Substitutions in a nanobody against Brucella suis UPF0262

The starting design is a 119-residue nanobody (VHH) with no reliably predicted position on its target, the UPF0262 protein BR0251/BS1330_I0252 from Brucella suis biovar 1. All structures and binding outcomes here are computational predictions, and none comes from an assay.

Target sequence: MTADVPNARLVDVELDESIGRSTPDVEHERAVAIFDLIEENSFHPVGDQKGGPYRLKLSLMESRLIFSITRENGDAVATHILSLTPLRRVVRDYFMICESYYQAIRSATPSKIEAIDMGRRGLHNEGSQTLQARLKGKIEVDFDTARRLFTLVCVLHWRG

Starting nanobody: ELQLVESGGGLVQAGGSLTVSCAASGFTLSAYIMGWSRQAPGKERELVAAIFRDGTTSYADTVKGRFTISRDNAKNTLYLQMNSLKPEDTAMYYCAKLRSFFSDRFAYWGQGTQVTVSG

Structure prediction before any mutation:
Amino acid sequence: MTADVPNARLVDVELDESIGRSTPDVEHERAVAIFDLIEENSFHPVGDQKGGPYRLKLSLMESRLIFSITRENGDAVATHILSLTPLRRVVRDYFMICESYYQAIRSATPSKIEAIDMGRRGLHNEGSQTLQARLKGKIEVDFDTARRLFTLVCVLHWRG
Amino acid sequence: ELQLVESGGGLVQAGGSLTVSCAASGFTLSAYIMGWSRQAPGKERELVAAIFRDGTTSYADTVKGRFTISRDNAKNTLYLQMNSLKPEDTAMYYCAKLRSFFSDRFAYWGQGTQVTVSG
């Protein structure tokens, strides 16, 4: 097994101007997703022997998400392009079930929330597994980090 | 590092009142939808109250008018004031970090606090 590199973690995420600004609610969701990702993660660009910590800048070009990775001091490490086409269905389904969950909370019908939440967690796990597989060979992330990244991918495509 | 620690449970007579609290650490409580869930023996877990980022609240029908959720942002603490308690309110009460719209989990980080209502 590959030996550990030091500080294989992400300490900052910046959204490039290509992603654009959105409503205050969408901006809040983006901030929460970034905070949750940075709080605790495992993030190692494949082939880097020097180690982190790393900074990530995300850019959006058509249906592709561009990961620009630098060290904390700004030195370039890697750039990876992720096609979002394999994620389109699961992202759409996750939007739909999140809306159902939110409406259940808002409408004060919490007795059914657990069933909806089980389905929602299942879809999120599916999306997270797909994303982790698409990053294989590019960026090594543990599953919890893949979960936070999948949430961020969803939020970047949400327009309100 | 994220922790939610519930406290304030106990034994109370029917018709009585009790406040339970939840101290949050490792995150800013007001940035999230927060809630209280309860689970009685042999029953499914039930969300009874939620407080949204903008301060609006939501309650299960079984507790409306009797329970009040609130937060103290300076202390990073969530509260549930329970009035007119009934034996059917007997349960373990859990503080929950409910998600923002896309968050991947409805999370419990404490052991819960037992509320027992004798009648």

Residues are numbered sequentially along each chain, not by an antibody scheme. Each round alters the baseline, meaning the best binder so far, and is compared with it.

Round 1 tries I33R in CDR1, and the predicted change in binding is nil. Neither isoleucine nor arginine gives the binder a dependable placement, so there are no contacts to compare. The starting design remains the baseline.

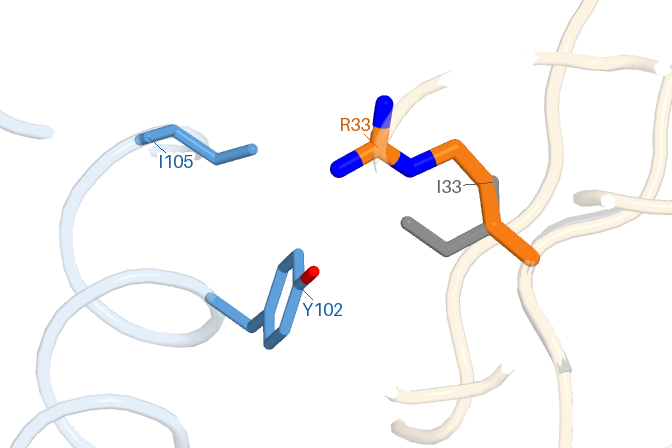
I33R near target Y102 and I105, with the old binder laid onto the new pose, the old side chain in gray, the new one in orange and target residues in blue. Each close-up shows one of several predicted models, with close polar atoms joined by dashes; a bond that most other predictions lack is treated as absent in the text.

Round 2 moves to CDR3. With F101R in place, predicted binding is stronger than for the baseline. The nanobody now takes up a defined position, where its R101 makes a backbone hydrogen bond to target E29, forms a salt bridge with target E99 and rests against target Y102 and W158. Arginine can pair its charged tip with an acid while laying its stem along aromatic rings, which may help here. Without an earlier pose to compare, however, the gain cannot be pinned on charge. F101R is carried forward.

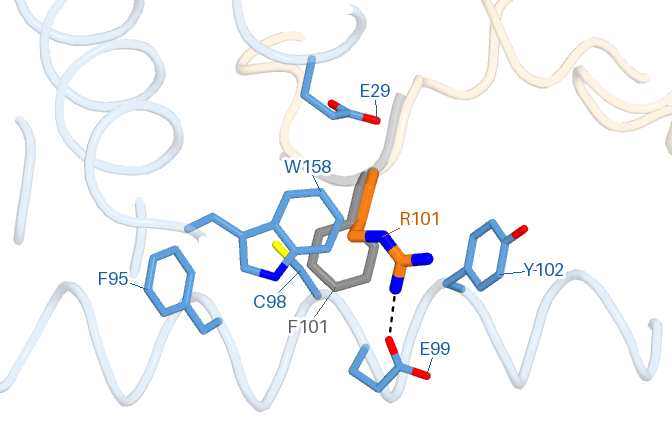
F101R among target E29, F95, C98, E99, Y102 and W158.

In round 3, once G26M/F27L is introduced in CDR1, the nanobody is predicted to bind neither more tightly nor more weakly. In the baseline, binder G26 only grazes target E39 and binder F27 has no lasting contact, so there is probably little to lose. The variant's placement is uncertain, and the baseline stays.

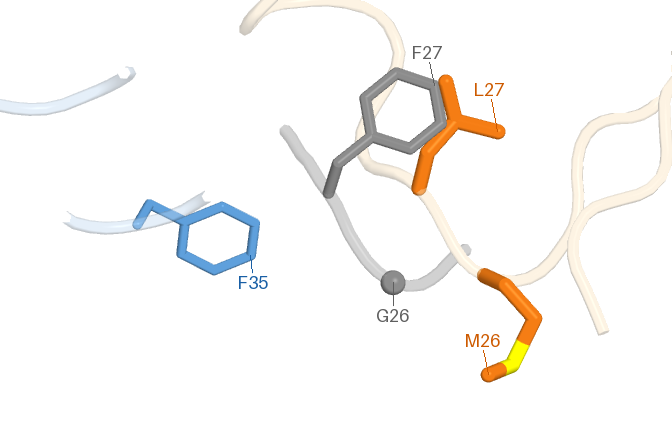
G26M/F27L shown with target F35.

Round 4 tries F102I in CDR3, and the predicted change in binding is a decrease. Binder F102 makes a backbone hydrogen bond to target E29 and lies against that residue and a hydrophobic patch of target F95, C98, V155 and W158. With isoleucine, the defined pose is lost. Isoleucine is also hydrophobic, so its shape, branched right beside the backbone, may be the difficulty. The substitution is dropped.

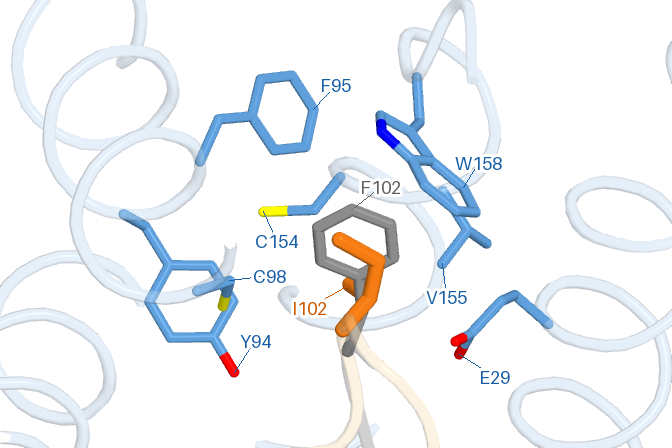
F102I among target E29, Y94, F95, C98, C154, V155 and W158.

In round 5, with S100Y in place in CDR3, modelled binding is weaker than for the baseline. Binder S100 hydrogen bonds to target E29, whereas the tyrosine variant cannot be placed reliably. Tyrosine carries its hydroxyl much farther out, on a rigid ring, and probably cannot reproduce that bond. Serine stays.

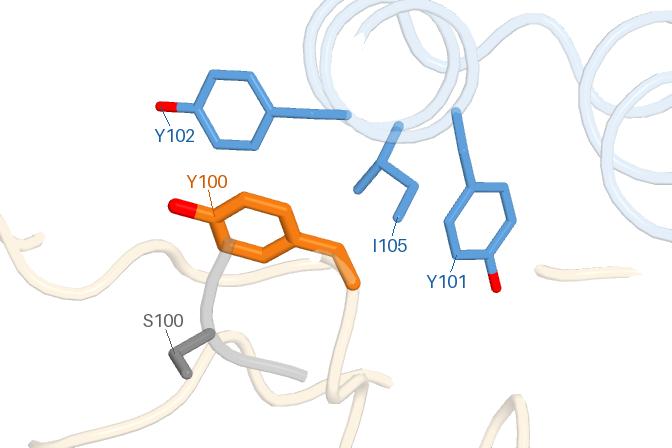
S100Y near target Y101, Y102 and I105, with the old binder laid onto the new pose.

In round 6, once R99L is introduced in CDR3, the nanobody becomes a weaker binder in the prediction. Binder R99 leans on target Y101 and sits close to the like charge of target R120. Leucine removes that possible repulsion, yet the binder no longer settles into a clear position. A bulky hydrophobic side chain may suit this part of the loop poorly. The baseline is unchanged.

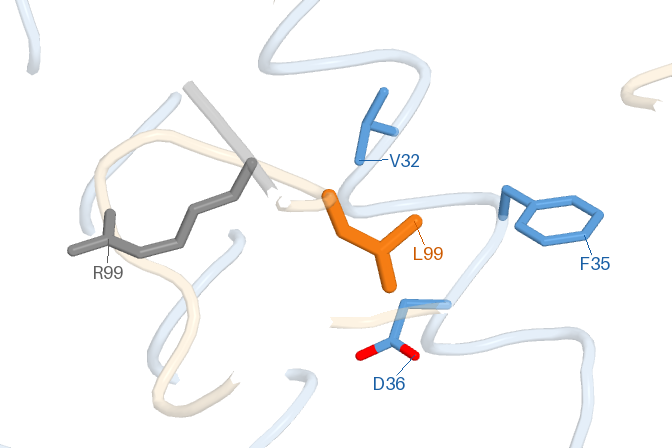
R99L near target V32, F35 and D36, with the old binder laid onto the new pose.

Round 7 tries R99P/F102L in CDR3, and the predicted change in binding is an increase. Binder P99 keeps the contact with target Y101 without placing a positive charge beside target R120. Binder L102 retains the backbone hydrogen bond to target E29 and the packing against target F95, C98, V155 and W158. It trades packing on E29 for packing and a backbone hydrogen bond with target Y94. Elsewhere, binder R105 gains a salt bridge with target D36, and binder Y32 leaves target V32.

Proline may hold the loop in a useful shape, and leucine, branching farther from the backbone than isoleucine, may fit the patch better. Neither is tested alone, so the credit belongs to the pair, which enters the baseline.

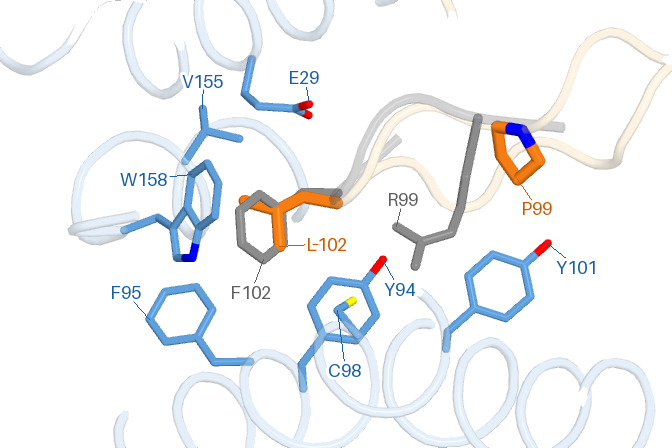
R99P/F102L among target E29, Y94, F95, C98, Y101, V155 and W158.

In round 8, with I33V in place in CDR1, predicted binding is about the same as for the baseline. Binder I33 touches target Y102, while the shorter valine finds no consistent partner. Binder A60 and D104 gain packing against target P110 and R148, respectively. Meanwhile the binder loses the A31 backbone hydrogen bond to target H28, the E46 contact with target P110 and the R53 salt bridge with target D25. These shifts may roughly cancel. The baseline keeps isoleucine.

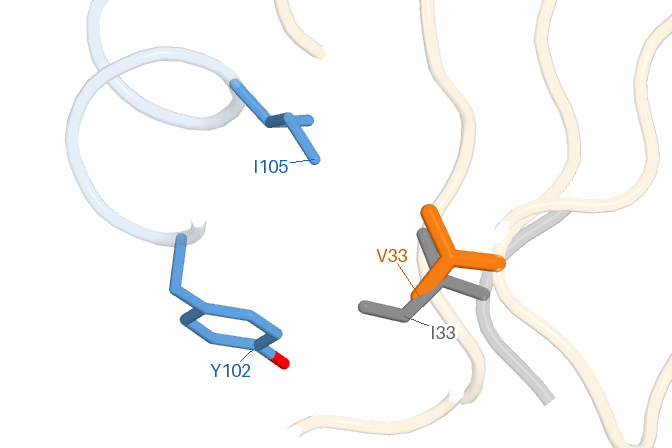
I33V beside target Y102 and I105.

In round 9, once S58G is introduced in CDR2, the nanobody is expected to be neither a tighter nor a weaker binder. Binder S58 hydrogen bonds to the backbone of target I105 and lies against target R106, whereas glycine only brushes target R106 and A108. Binder D104 gains a backbone hydrogen bond to target R121, and binder R53 loses a hydrogen bond to target H28. The serine's contacts seem dispensable, but the substitution is not adopted.

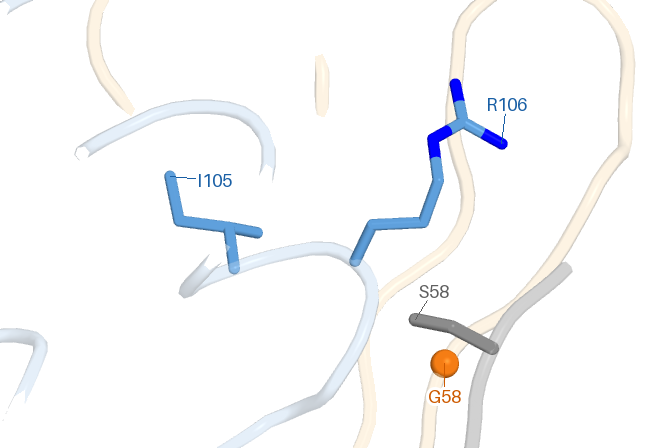
S58G beside target I105 and R106.

Round 10 tries R101L in CDR3, and the computed change in binding is essentially none. Leucine gives up the salt bridge with target E99, keeps the contacts with target E29, Y102 and W158, and adds packing against target C98. Binder A31 loses its backbone hydrogen bond to target H28. In this baseline, nonpolar contact apparently serves about as well as the charge pair. Arginine stays.

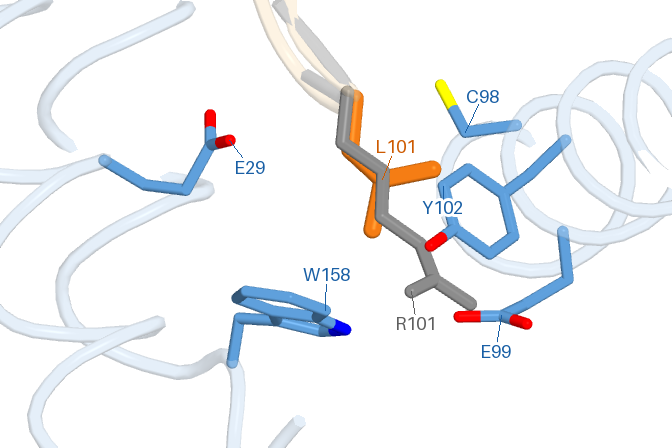
R101L among target E29, C98, E99, Y102 and W158.

In round 11, with T56S/S58G/Y59M/R101F in place, predicted binding is slightly stronger than for the baseline. In CDR2, binder S56 and G58 merely skim target R106, giving up the hydrogen bonds that T56 made to target R106 and S58 made to target I105. Binder M59, like the tyrosine before it, has only glancing contacts around target S107 and A108.

In CDR3, binder F101 loses the salt bridge, keeps the backbone hydrogen bond to target E29 and spreads across target C98, E99, Y102 and W158. This restores the starting residue, which may sit more comfortably now that P99 and L102 are in the loop. The small gain cannot be assigned to any one substitution, and all four are carried forward.

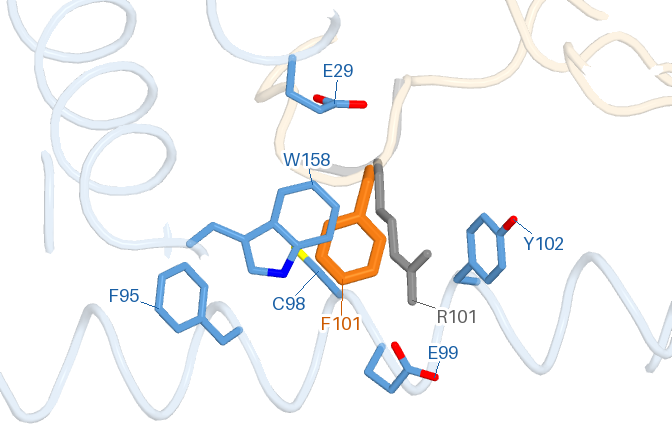
R101F among target E29, F95, C98, E99, Y102 and W158.

In round 12, once F52W/R53L/S100R/R105Q is introduced, the nanobody is predicted to become a weaker binder. In CDR2, binder W52 keeps contact with target I105 and R106 but loses target Y102, and binder L53 gives up the salt bridge with target D25 and the contacts with target H28. In CDR3, binder R100 replaces a hydrogen bond to target E29 with a salt bridge and also hydrogen bonds to target H28. Binder Q105 avoids the like charge of target R148 and makes a backbone hydrogen bond to target R120, but forfeits salt bridges with target D36 and E39.

Elsewhere, binder R45 gains a salt bridge with target E114 and binder A60 a backbone hydrogen bond with target A108, while binder A31 and F101 let go of target H28 and E99, respectively. Losing the charge pairs of R53 and R105 plausibly outweighs the gains, though the effects cannot be separated. The set is dropped.

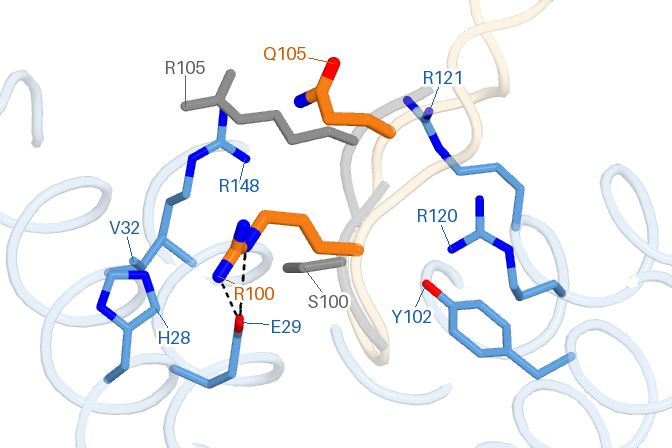
S100R/R105Q among target H28, E29, V32, Y102, R120, R121 and R148.

Round 13 tries P99F in CDR3, and the predicted change in binding is a large decrease. Binder P99 rests against target Y101, and with phenylalanine no trustworthy pose remains. As with leucine at this position, hydrophobic bulk seems unwelcome, and losing proline's backbone constraint may add to the cost. Proline stays.

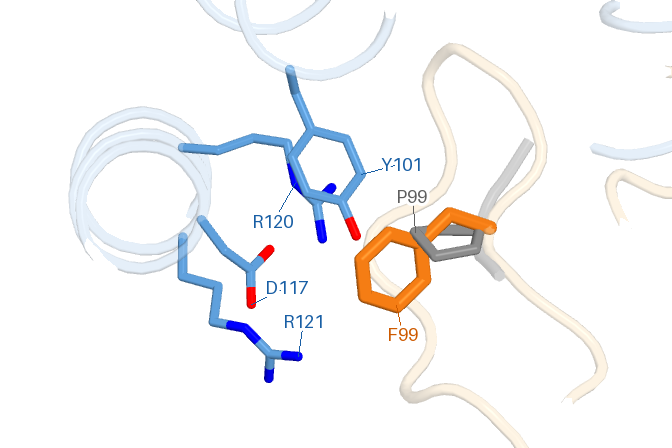
P99F near target Y101, D117, R120 and R121.

Round 14 returns to CDR1. With I33V in place, predicted binding is stronger than for the baseline. This time valine keeps the contact that isoleucine makes with target Y102. Binder P99 and F101 gain backbone hydrogen bonds to that same tyrosine, and binder D104 gains one to target R121. The smaller side chain may let target Y102 settle against CDR3. Because I33V is neutral in round 8, its benefit appears to depend on the substitutions from round 11. It is carried forward.

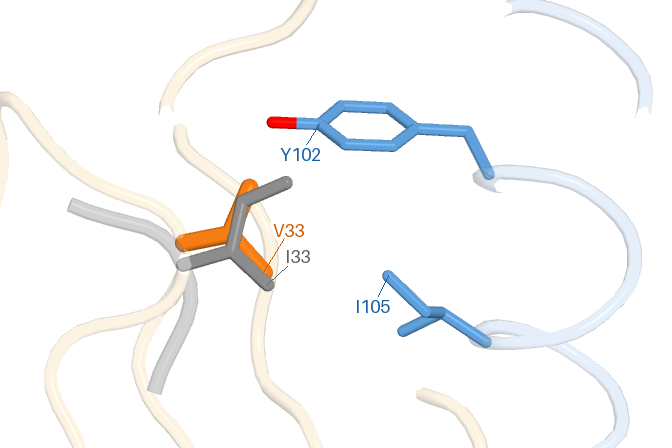
I33V shown with target Y102 and I105.

The best design overall is this last baseline, I33V/T56S/S58G/Y59M/R99P/F102L relative to the start. It is predicted to bind far better than the starting nanobody, with moderate confidence in the modelled interface.

Final nanobody: ELQLVESGGGLVQAGGSLTVSCAASGFTLSAYVMGWSRQAPGKERELVAAIFRDGSTGMADTVKGRFTISRDNAKNTLYLQMNSLKPEDTAMYYCAKLPSFLSDRFAYWGQGTQVTVSG

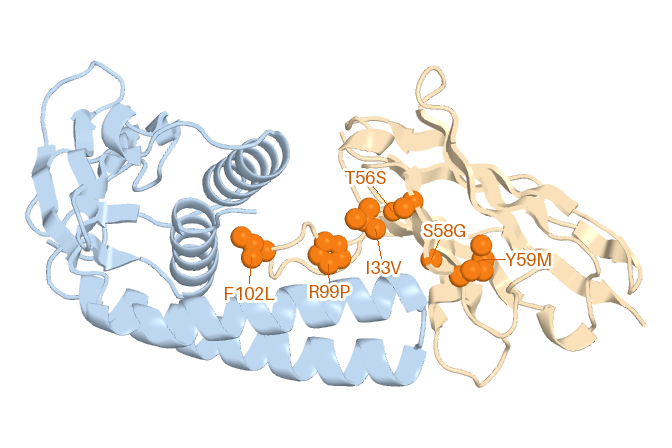
The whole final complex, with the target in pale blue, the binder in pale orange and side chains that differ from the start as orange spheres.

Against this mostly helical site, the predictions favor an interface carried by CDR3. They favor proline at binder position 99 together with leucine at 102, which fits against target Y94, F95, C98, C154, V155 and W158, and a small serine at 100. Binder position 101 calls for a side chain large enough to lie along target Y102 and W158. Arginine helps early, but leucine and phenylalanine also serve once P99 and L102 are present.

Around this core, the predictions favor complementary charges: binder R53 with target D25, binder R105 with target D36 and E39, and binder D104 with target R147 and R148. Nonpolar binder residues V33, L47, F52 and L98 cover the area around target Y102 and I105, with valine's advantage depending on the surrounding sequence. Binder positions 56, 58 and 59 appear tolerant. The predictions disfavor leucine or phenylalanine at binder position 99, tyrosine at 100, isoleucine at 102, and the combined substitution that removes R53 and R105.